Target, a myotonic dystrophy protein kinase coiled coil domain-containing protein from Leptospira: MNRERRGYPHEFKIESVKRYLENGRRAKYTADELGIPESTLREWRDKYMTEIKKETSPVTVKQGKKEFESILKEKEKRIQQLEEEVQILKKSIGIFTKDSRQK

Starting design, a 72-residue minibinder: SDEVELTIYDDEPSEDTIEAILRAIFEAIESLPKGSRINLNVRAGGENWEVEITRDADGTPTAEAYFLGPAQ

The two are predicted to dock like this:
């Protein structure tokens, strides 16, 4: 008689549905991984999905694609500039170190 | 037209997490038909995220992201 095992702790049911989502919504695979019936996992998914969505206070972001692409390009350019600056500083440190040794 | 509204169910998502999720969304939207929905698993900032992207009938995209736990 397995009905008492279907009374798993609430936290386990929530974590099981999160695992299902993490596995790309593969119900059979996830149920086998967790050692529970696939139908049980699907029942928990349907029952607890809304609770998972409301678990934390949400942050909302509005973002245009062209603006986002521009931001990424600017960051890439900045990274390249910083890498070049690091190389310049490394050469400058080497010059000062050699001058110190000659004195 | 090309604007997405993303709701992240986390009270302090990092800037890097937001950017990684947005990148995945914009890549997926390119092939997502109007009136359809897709789910993605995104790794960002050492974390795993479930991202659900919906395009309504007029083509307006919205997305929701759920924190699943640390990346293994």
């Amino acid at each position: 008689m397995n009905r008492e095992r279907r009374g798993y702790p609430h936290e386990f049911k929530i974590e099981s549905v999160k695992r299902y989502l993490e596995n790309g919504r593969r119900a059979k695979y996830t149920a086998d991984e967790l050692g529970i019936p696939e139908s049980t996992l699907r029942e928990w998914r349907d029952k607890y999905m809304t609770e998972i969505k409301k678990e934390t206070s949400p942050v909302t972001v509005k973002q245009g694609k062209k603006e986002f692409e521009s931001i990424l390009k600017e960051k890439e350019k900045r990274i390249q500039q910083l890498e070049e600056e690091v190389q310049i500083l490394k050469k400058s440190i080497g010059i000062f170190t050699k001058d110190s040794r000659q004195k | 037209s090309d604007e997405v509204e993303l709701t992240i169910y986390d009270d302090e998502p990092s800037e890097d997490t937001i950017e990684a999720i947005l990148r995945a969304i914009f890549e997926a939207i390119e092939s997502l038909p109007k009136g359809s929905r897709i789910n993605l698993n995104v790794r960002a900032g050492g974390e795993n995220w479930e991202v659900e992207i919906t395009r309504d009938a007029d083509g307006t995209p919205t997305a929701e992201a759920y924190f699943l736990g640390p990346a293994q």

The site comprised a target strand, Val59 to Gly64, and helical and loop surfaces around target Leu21, Arg25, Lys53 and Phe68. The binder's first strand paired with the target strand, its helix lay against target Phe68, and its remaining strands faced the rest of the site. All structures and outcomes here were computed, and none came from measurement. Below, residues are the binder's unless marked as the target's.

Candidate 1, p.Asp10Gly with p.Tyr66Phe, scored far above the starting design and became the running best. On the fourth strand, Tyr66 had rested against target Lys53, whereas Phe66 also reached target Met49 and Ile52. Removing the hydroxyl plausibly suited this nonpolar patch. Loop residue Gly10 lost the backbone hydrogen bond that Asp10 had made to target Thr56. Neither change was tested alone.

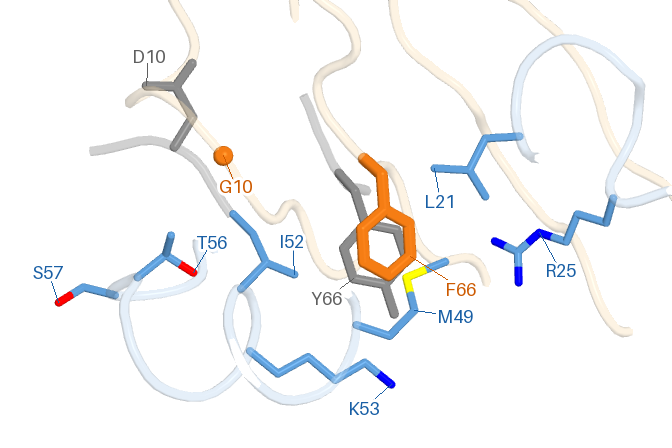
Changes p.Tyr66Phe and p.Asp10Gly near target Met49, Ile52, Lys53 and Thr56, with old side chains gray, new ones orange and target residues blue. In every panel, a dashed line is a polar contact in that particular model; some don't hold up in repeat predictions, and the text doesn't count them.

Candidate 2 combined p.Ile38Phe, p.Glu50Trp and p.Gly69Ser, and scored below the running best. Trp50, on the third strand, kept contact with target Leu21 and reached target Met49, but gave up the glutamate's salt bridge to target Arg25, a possible cause. Ser69 added a hydrogen bond to target Glu22, while position 38 stayed off the interface.

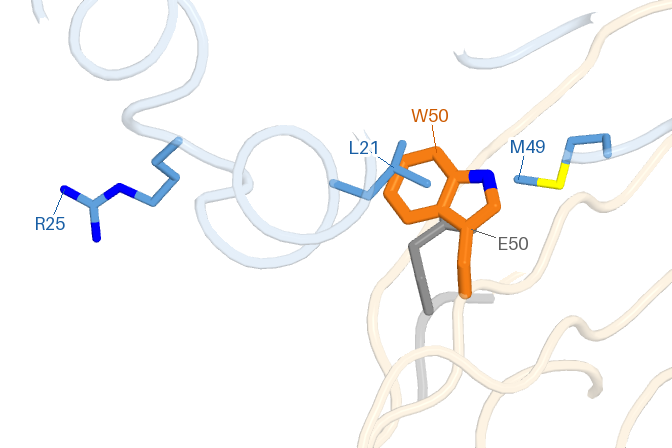
Change p.Glu50Trp beside target Leu21, Arg25 and Met49.

Candidate 3, p.Asn39Tyr with p.Ala71Val, was strongly disfavored by the calculation. Tyr39, on the second strand, lay against target Arg25 as asparagine had, and loop position 71 made no lasting contact either way. Pro13 lost target Val59 and the helix lost target Leu72, but the changed residues' own contacts did not explain the drop.

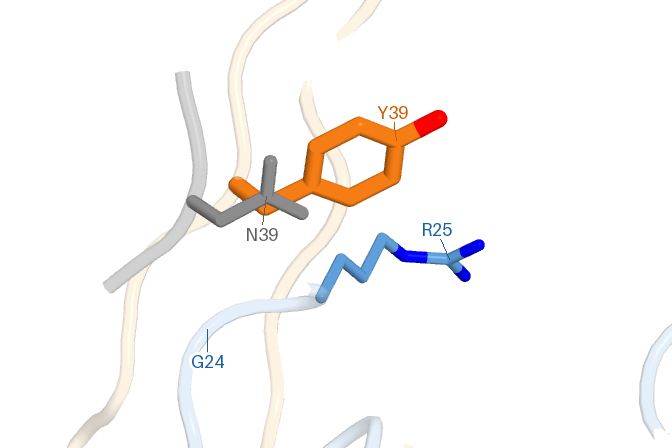
Change p.Asn39Tyr near target Gly24 and Arg25.

For candidate 4, p.Glu3Thr and p.Tyr9Ile were computed to be highly unfavorable. Thr3 preserved the contacts with target Gln63 and Gly64. At the other end of the first strand, Tyr9 had spanned target Lys53 and Pro58, but Ile9 reached only the lysine, suggesting that the ring's breadth mattered.

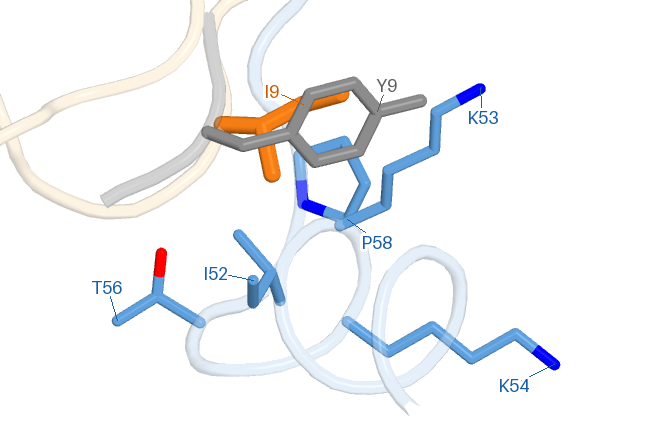
Change p.Tyr9Ile near target Ile52, Lys53 and Pro58.

Candidate 5, carrying p.Leu6Tyr and p.Glu52Lys, scored far below the running best. No reliable binding arrangement emerged. Leu6 had paired through its backbone with target Val61, and Glu52 had formed a salt bridge with target Arg25. A bulky ring may have crowded the strand pairing, and lysine may have repelled the arginine.

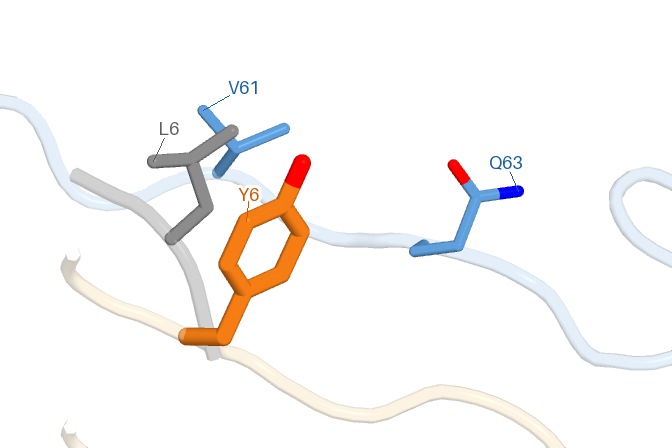
Change p.Leu6Tyr near target Val61 and Gln63.

In candidate 6, p.Glu5Asp, p.Arg23Lys and p.Glu50Gly together were expected to reduce affinity. Each shortened a side chain. Asp5 kept target Lys62 but lost target Thr60, and Lys23 on the helix kept target Phe68 but lost target Leu72. Gly50 surrendered both target Leu21 and the salt bridge to target Arg25.

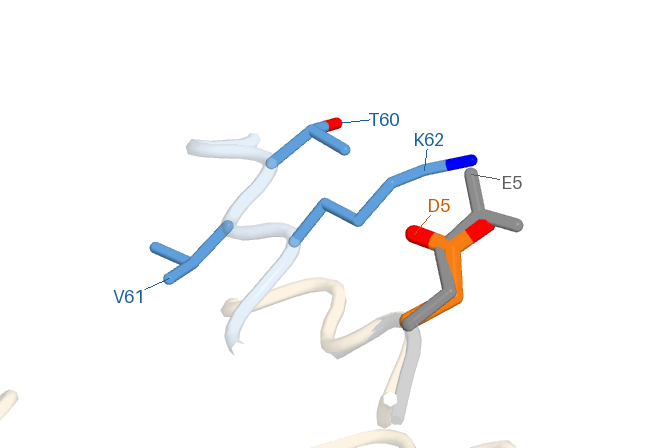
Change p.Glu5Asp beside target Thr60, Val61 and Lys62.

The calculation heavily disfavored candidate 7, p.Glu5Val with p.Leu6His. Val5 no longer touched target Thr60 and removed a negative charge beside target Lys62. His6 retained the backbone bond to target Val61 and leaned on that residue, though a polar ring may have been a poor neighbor for valine. Pro13 again lost target Val59.

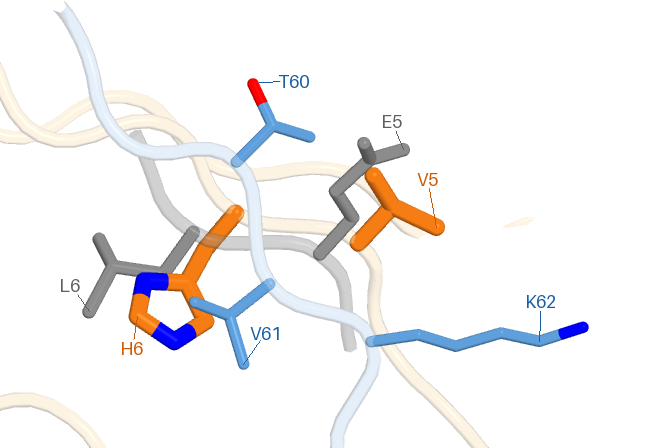
Changes p.Glu5Val and p.Leu6His along target Thr60, Val61 and Lys62.

Candidate 8 introduced p.Leu6Val, p.Leu22Ala and p.Leu68Tyr, and was computed to be very unfavorable. Its placement on the target was uncertain. Leu22 on the helix had covered target Gln63 and Phe68, while Leu68 on the fourth strand had fitted against target Lys18, Leu21 and Glu22. Shrinking two leucines and enlarging another may have spoiled the packing.

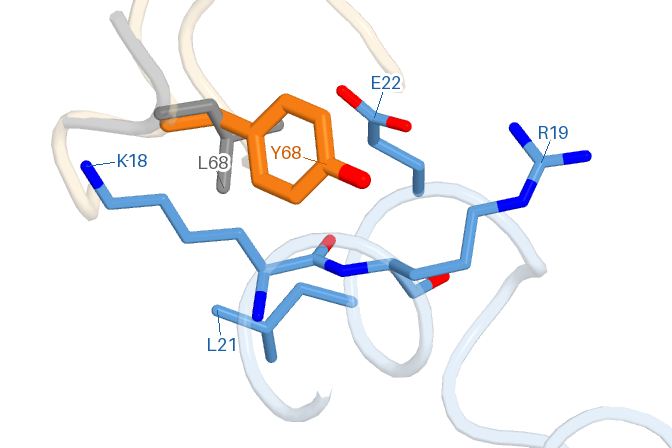
Change p.Leu68Tyr, laid onto the earlier design's pose, near target Lys18, Leu21 and Glu22.

Candidate 9, with p.Leu6Ile, p.Thr7Gln and p.Glu19Gln, scored about level with the running best, which stayed in place. Ile6 maintained the strand pairing, and Gln7 hydrogen-bonded to target Thr60, which threonine had only grazed. On the helix, Gln19 lost target Leu72 and replaced a salt bridge to target Lys75 with simple packing. Either these changes were mild or their effects canceled.

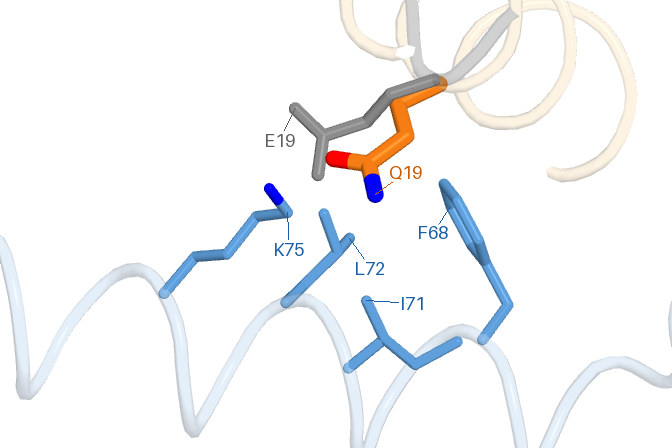
Change p.Glu19Gln near target Phe68, Leu72 and Lys75.

Candidate 10, p.Leu32Asp with p.Glu50Trp, was disfavored. Trp50 lay against target Leu21, Arg25 and Met49, so added surface again came at the price of the salt bridge. Loop position 32 made no lasting target contact, although an aspartate there could have disturbed the binder's own fold.

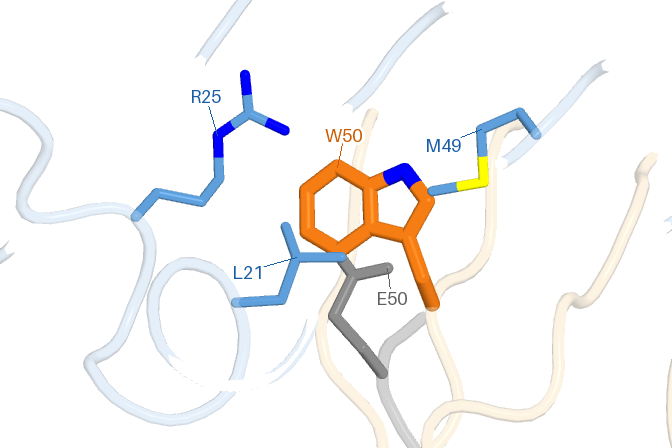
Change p.Glu50Trp among target Leu21, Arg25 and Met49.

With p.Gly10Ser, p.Phe26Trp and p.Glu50Trp, candidate 11 scored below the running best. Ser10 only brushed the target. Trp26 on the helix kept the phenylalanine's contacts with target Gln63, Gly64, Lys65 and Phe68 and added a hydrogen bond to the glutamine, but Glu19 and Leu22 lost target Phe68. Trp50 once more lacked the salt bridge, a recurring loss that pointed to the value of an acid here.

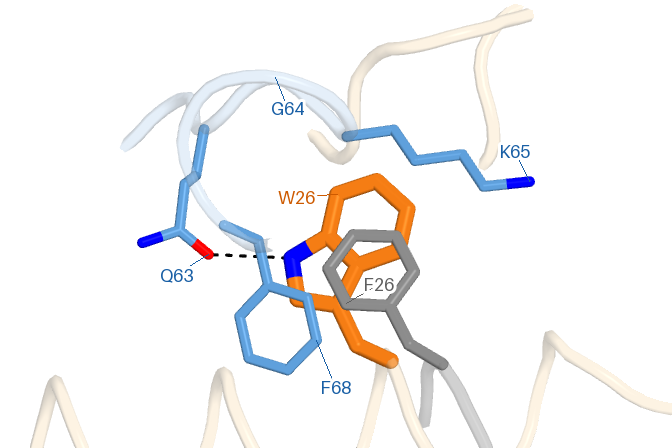
Change p.Phe26Trp beside target Gln63, Gly64, Lys65 and Phe68.

Candidate 12, made of p.Gly10Thr, p.Glu50Leu and p.Leu68Gln, was expected to reduce affinity sharply. No dependable pose was found. Leu50 could not pair with the charge of target Arg25, Gln68 put a polar group where leucine had met target Leu21, and Thr10 may have restricted the loop.

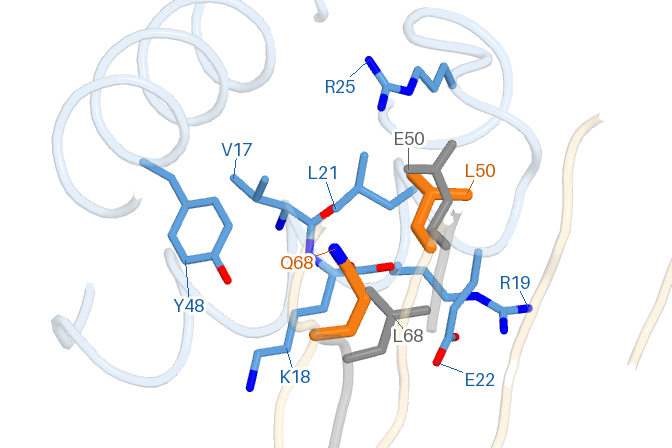
Changes p.Leu68Gln and p.Glu50Leu, laid onto the earlier design's pose, near target Lys18, Leu21, Glu22 and Arg25.

The calculation strongly disfavored p.Glu5Met, p.Glu50Gln and p.Glu52Gln in candidate 13. This complex also could not be modeled with confidence. Glutamine keeps roughly the shape of glutamate without its charge, so losing both salt bridges to target Arg25 was a plausible cause, though Met5 also removed the acid beside target Lys62.

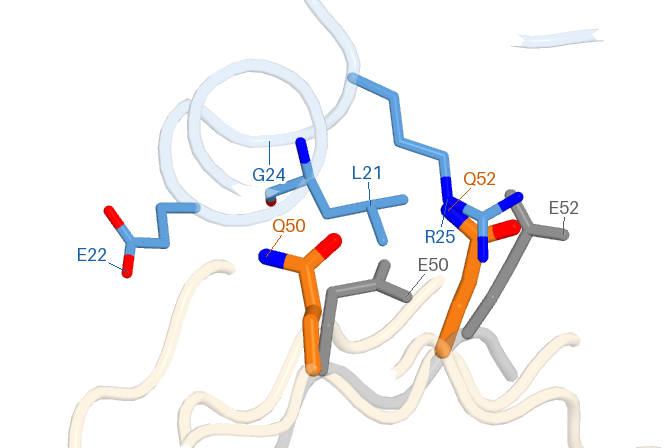
Changes p.Glu50Gln and p.Glu52Gln, laid onto the earlier design's pose, near target Leu21 and Arg25.

Candidate 14, combining p.Glu19Ile, p.Asn39Tyr and p.Asn48Arg, scored above the running best and replaced it, so all three changes were carried forward. On the third strand, Asn48 had lacked a stable contact in the previous best, whereas Arg48 formed a salt bridge with target Glu22. Ile19 gave up target Leu72 and the salt bridge to target Lys75, resting instead against that lysine and target Phe68, a setting that may suit a nonpolar side chain. Tyr39 lay on target Arg25 as in candidate 3, which cast suspicion on p.Ala71Val in that earlier result.

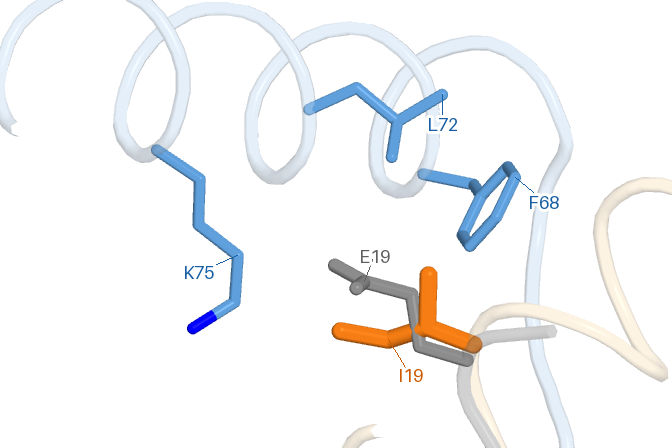
Change p.Glu19Ile near target Phe68, Leu72 and Lys75.

Candidate 15, with p.Phe26Trp, p.Tyr39Lys and p.Glu64Tyr, scored far below the new running best. This time Trp26 touched target Lys65 and Phe68 but lost target Gln63 and Gly64. Lys39 placed a positive charge beside target Arg25, and Tyr64 on the fourth strand abolished a salt bridge to target Lys53. Both probably worsened the charge match.

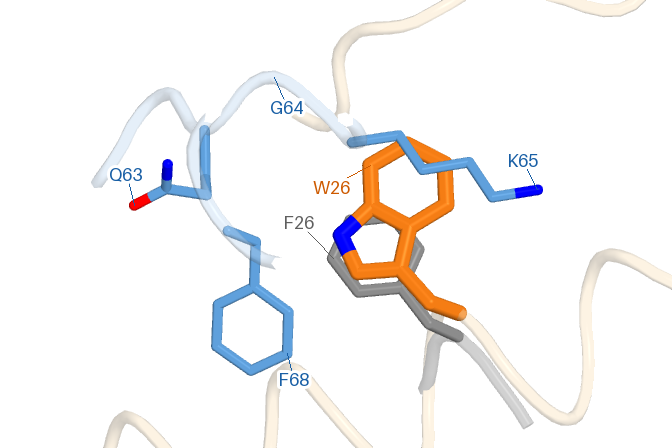
Change p.Phe26Trp near target Gln63, Gly64, Lys65 and Phe68.

In candidate 16, p.Ser31Asp and p.Phe67Pro were computed to be highly unfavorable. The binder found no well-defined position. Ser31 on the helix had been off the interface, and Phe67 had only skimmed target Lys18 and Tyr48. Proline lacks a backbone amide hydrogen and may have broken the fourth strand, which presented Phe66 and Leu68.

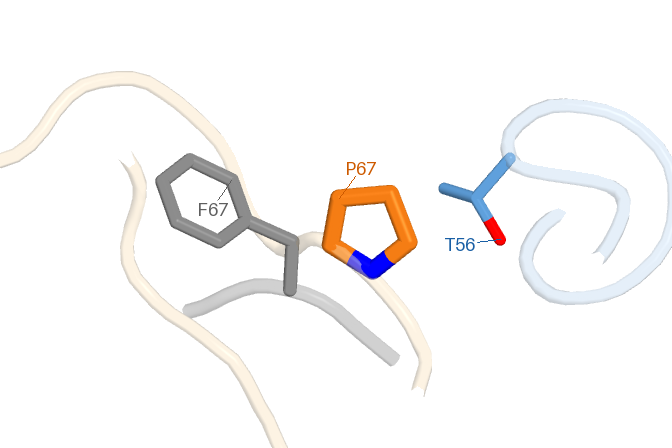
Change p.Phe67Pro, shown with target Thr56.

Candidate 17, p.Glu5Lys with p.Leu22Ile and p.Glu64Asp, was expected to reduce affinity greatly. Lys5 lost target Thr60 and Lys62, perhaps through charge repulsion, and the backbone bond between Ile8 and target Val59 disappeared. Ile22 kept target Phe68 but not target Gln63. Asp64 was apparently too short to bridge to target Lys53.

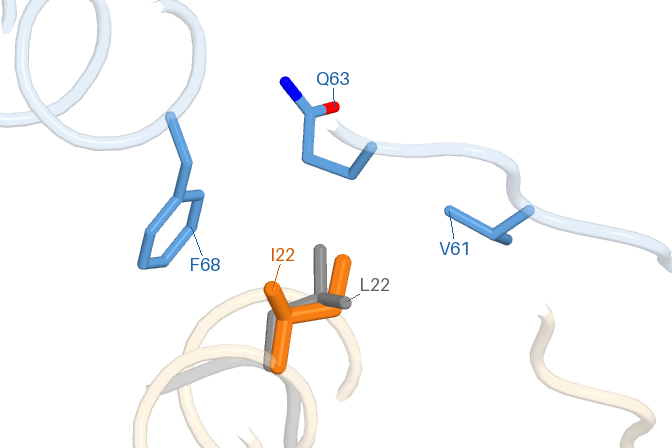
Change p.Leu22Ile near target Val61, Gln63 and Phe68.

Candidate 18 paired p.Asp2Asn with p.Ala71Val and scored far below the running best. Asn2, just before the first strand, kept the backbone bond to target Lys65 and added packing there, but removed a negative charge. Val71 again made no lasting contact, while Pro13 lost target Val59 and Phe66 lost target Met49. Both candidates with Val71 fared badly, for reasons the contacts left unclear.

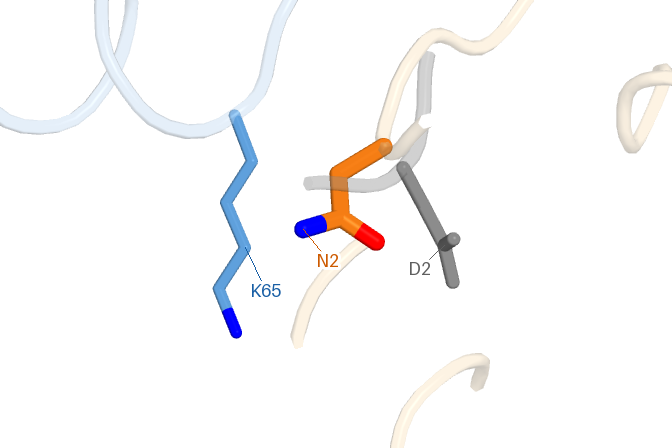
Change p.Asp2Asn beside target Lys65.

Candidate 19, carrying p.Glu3Trp, p.Leu22Met and p.Phe26Glu, was strongly disfavored. Trp3 moved from target Gln63 and Gly64 to target Lys62, and Met22 traded target Gln63 for target Val61 and Ile71 while keeping target Phe68. Glu26 lost nearly all the packing of the aromatic ring. Backbone bonds to target Lys65 and Val59 vanished, suggesting that the strand pairing had frayed at both ends.

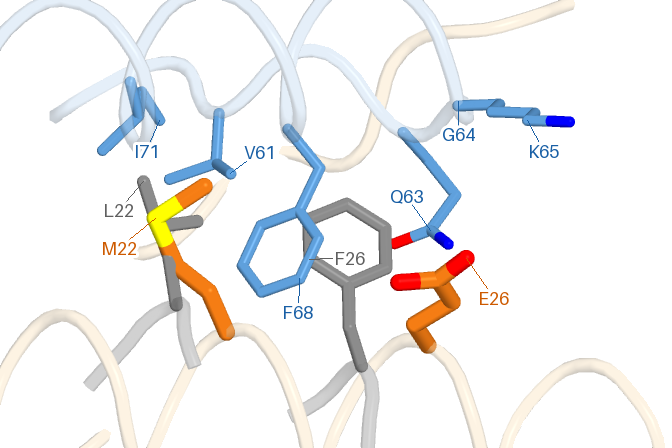
Changes p.Leu22Met and p.Phe26Glu near target Val61, Gln63, Phe68 and Ile71.

The overall best was candidate 14, which scored far above the start and had a confidently predicted interface. It carried p.Asp10Gly, p.Glu19Ile, p.Asn39Tyr, p.Asn48Arg and p.Tyr66Phe.

Final design: SDEVELTIYGDEPSEDTIIAILRAIFEAIESLPKGSRIYLNVRAGGERWEVEITRDADGTPTAEAFFLGPAQ

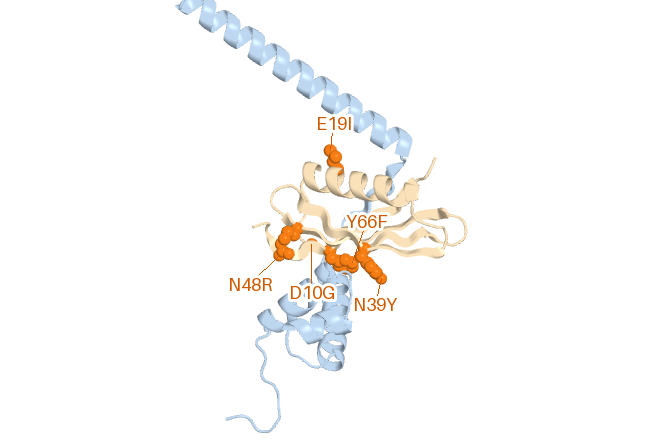
The whole final complex, with the target pale blue, the binder pale orange and side chains that differ from the start as orange spheres.

Because changes always came in groups, preferences at single positions remained inferences. The predictions favored an intact edge strand, with positions 2, 4, 6 and 8 bonded to the target backbone, glutamate at 5, leucine or isoleucine at 6 and tyrosine at 9. They favored nonpolar Ile19, Leu22 and Phe26 around target Phe68, with Phe66 against target Met49 and Leu68 against target Leu21. Matching charges completed the site: Glu50 and Glu52 for target Arg25, with Tyr39 alongside, Glu64 for target Lys53, and Arg48 for target Glu22. The predictions disfavored candidates that removed those acids, placed lysine near the target's positive residues, shrank or polarized the nonpolar anchors, or introduced proline at 67 or valine at 71.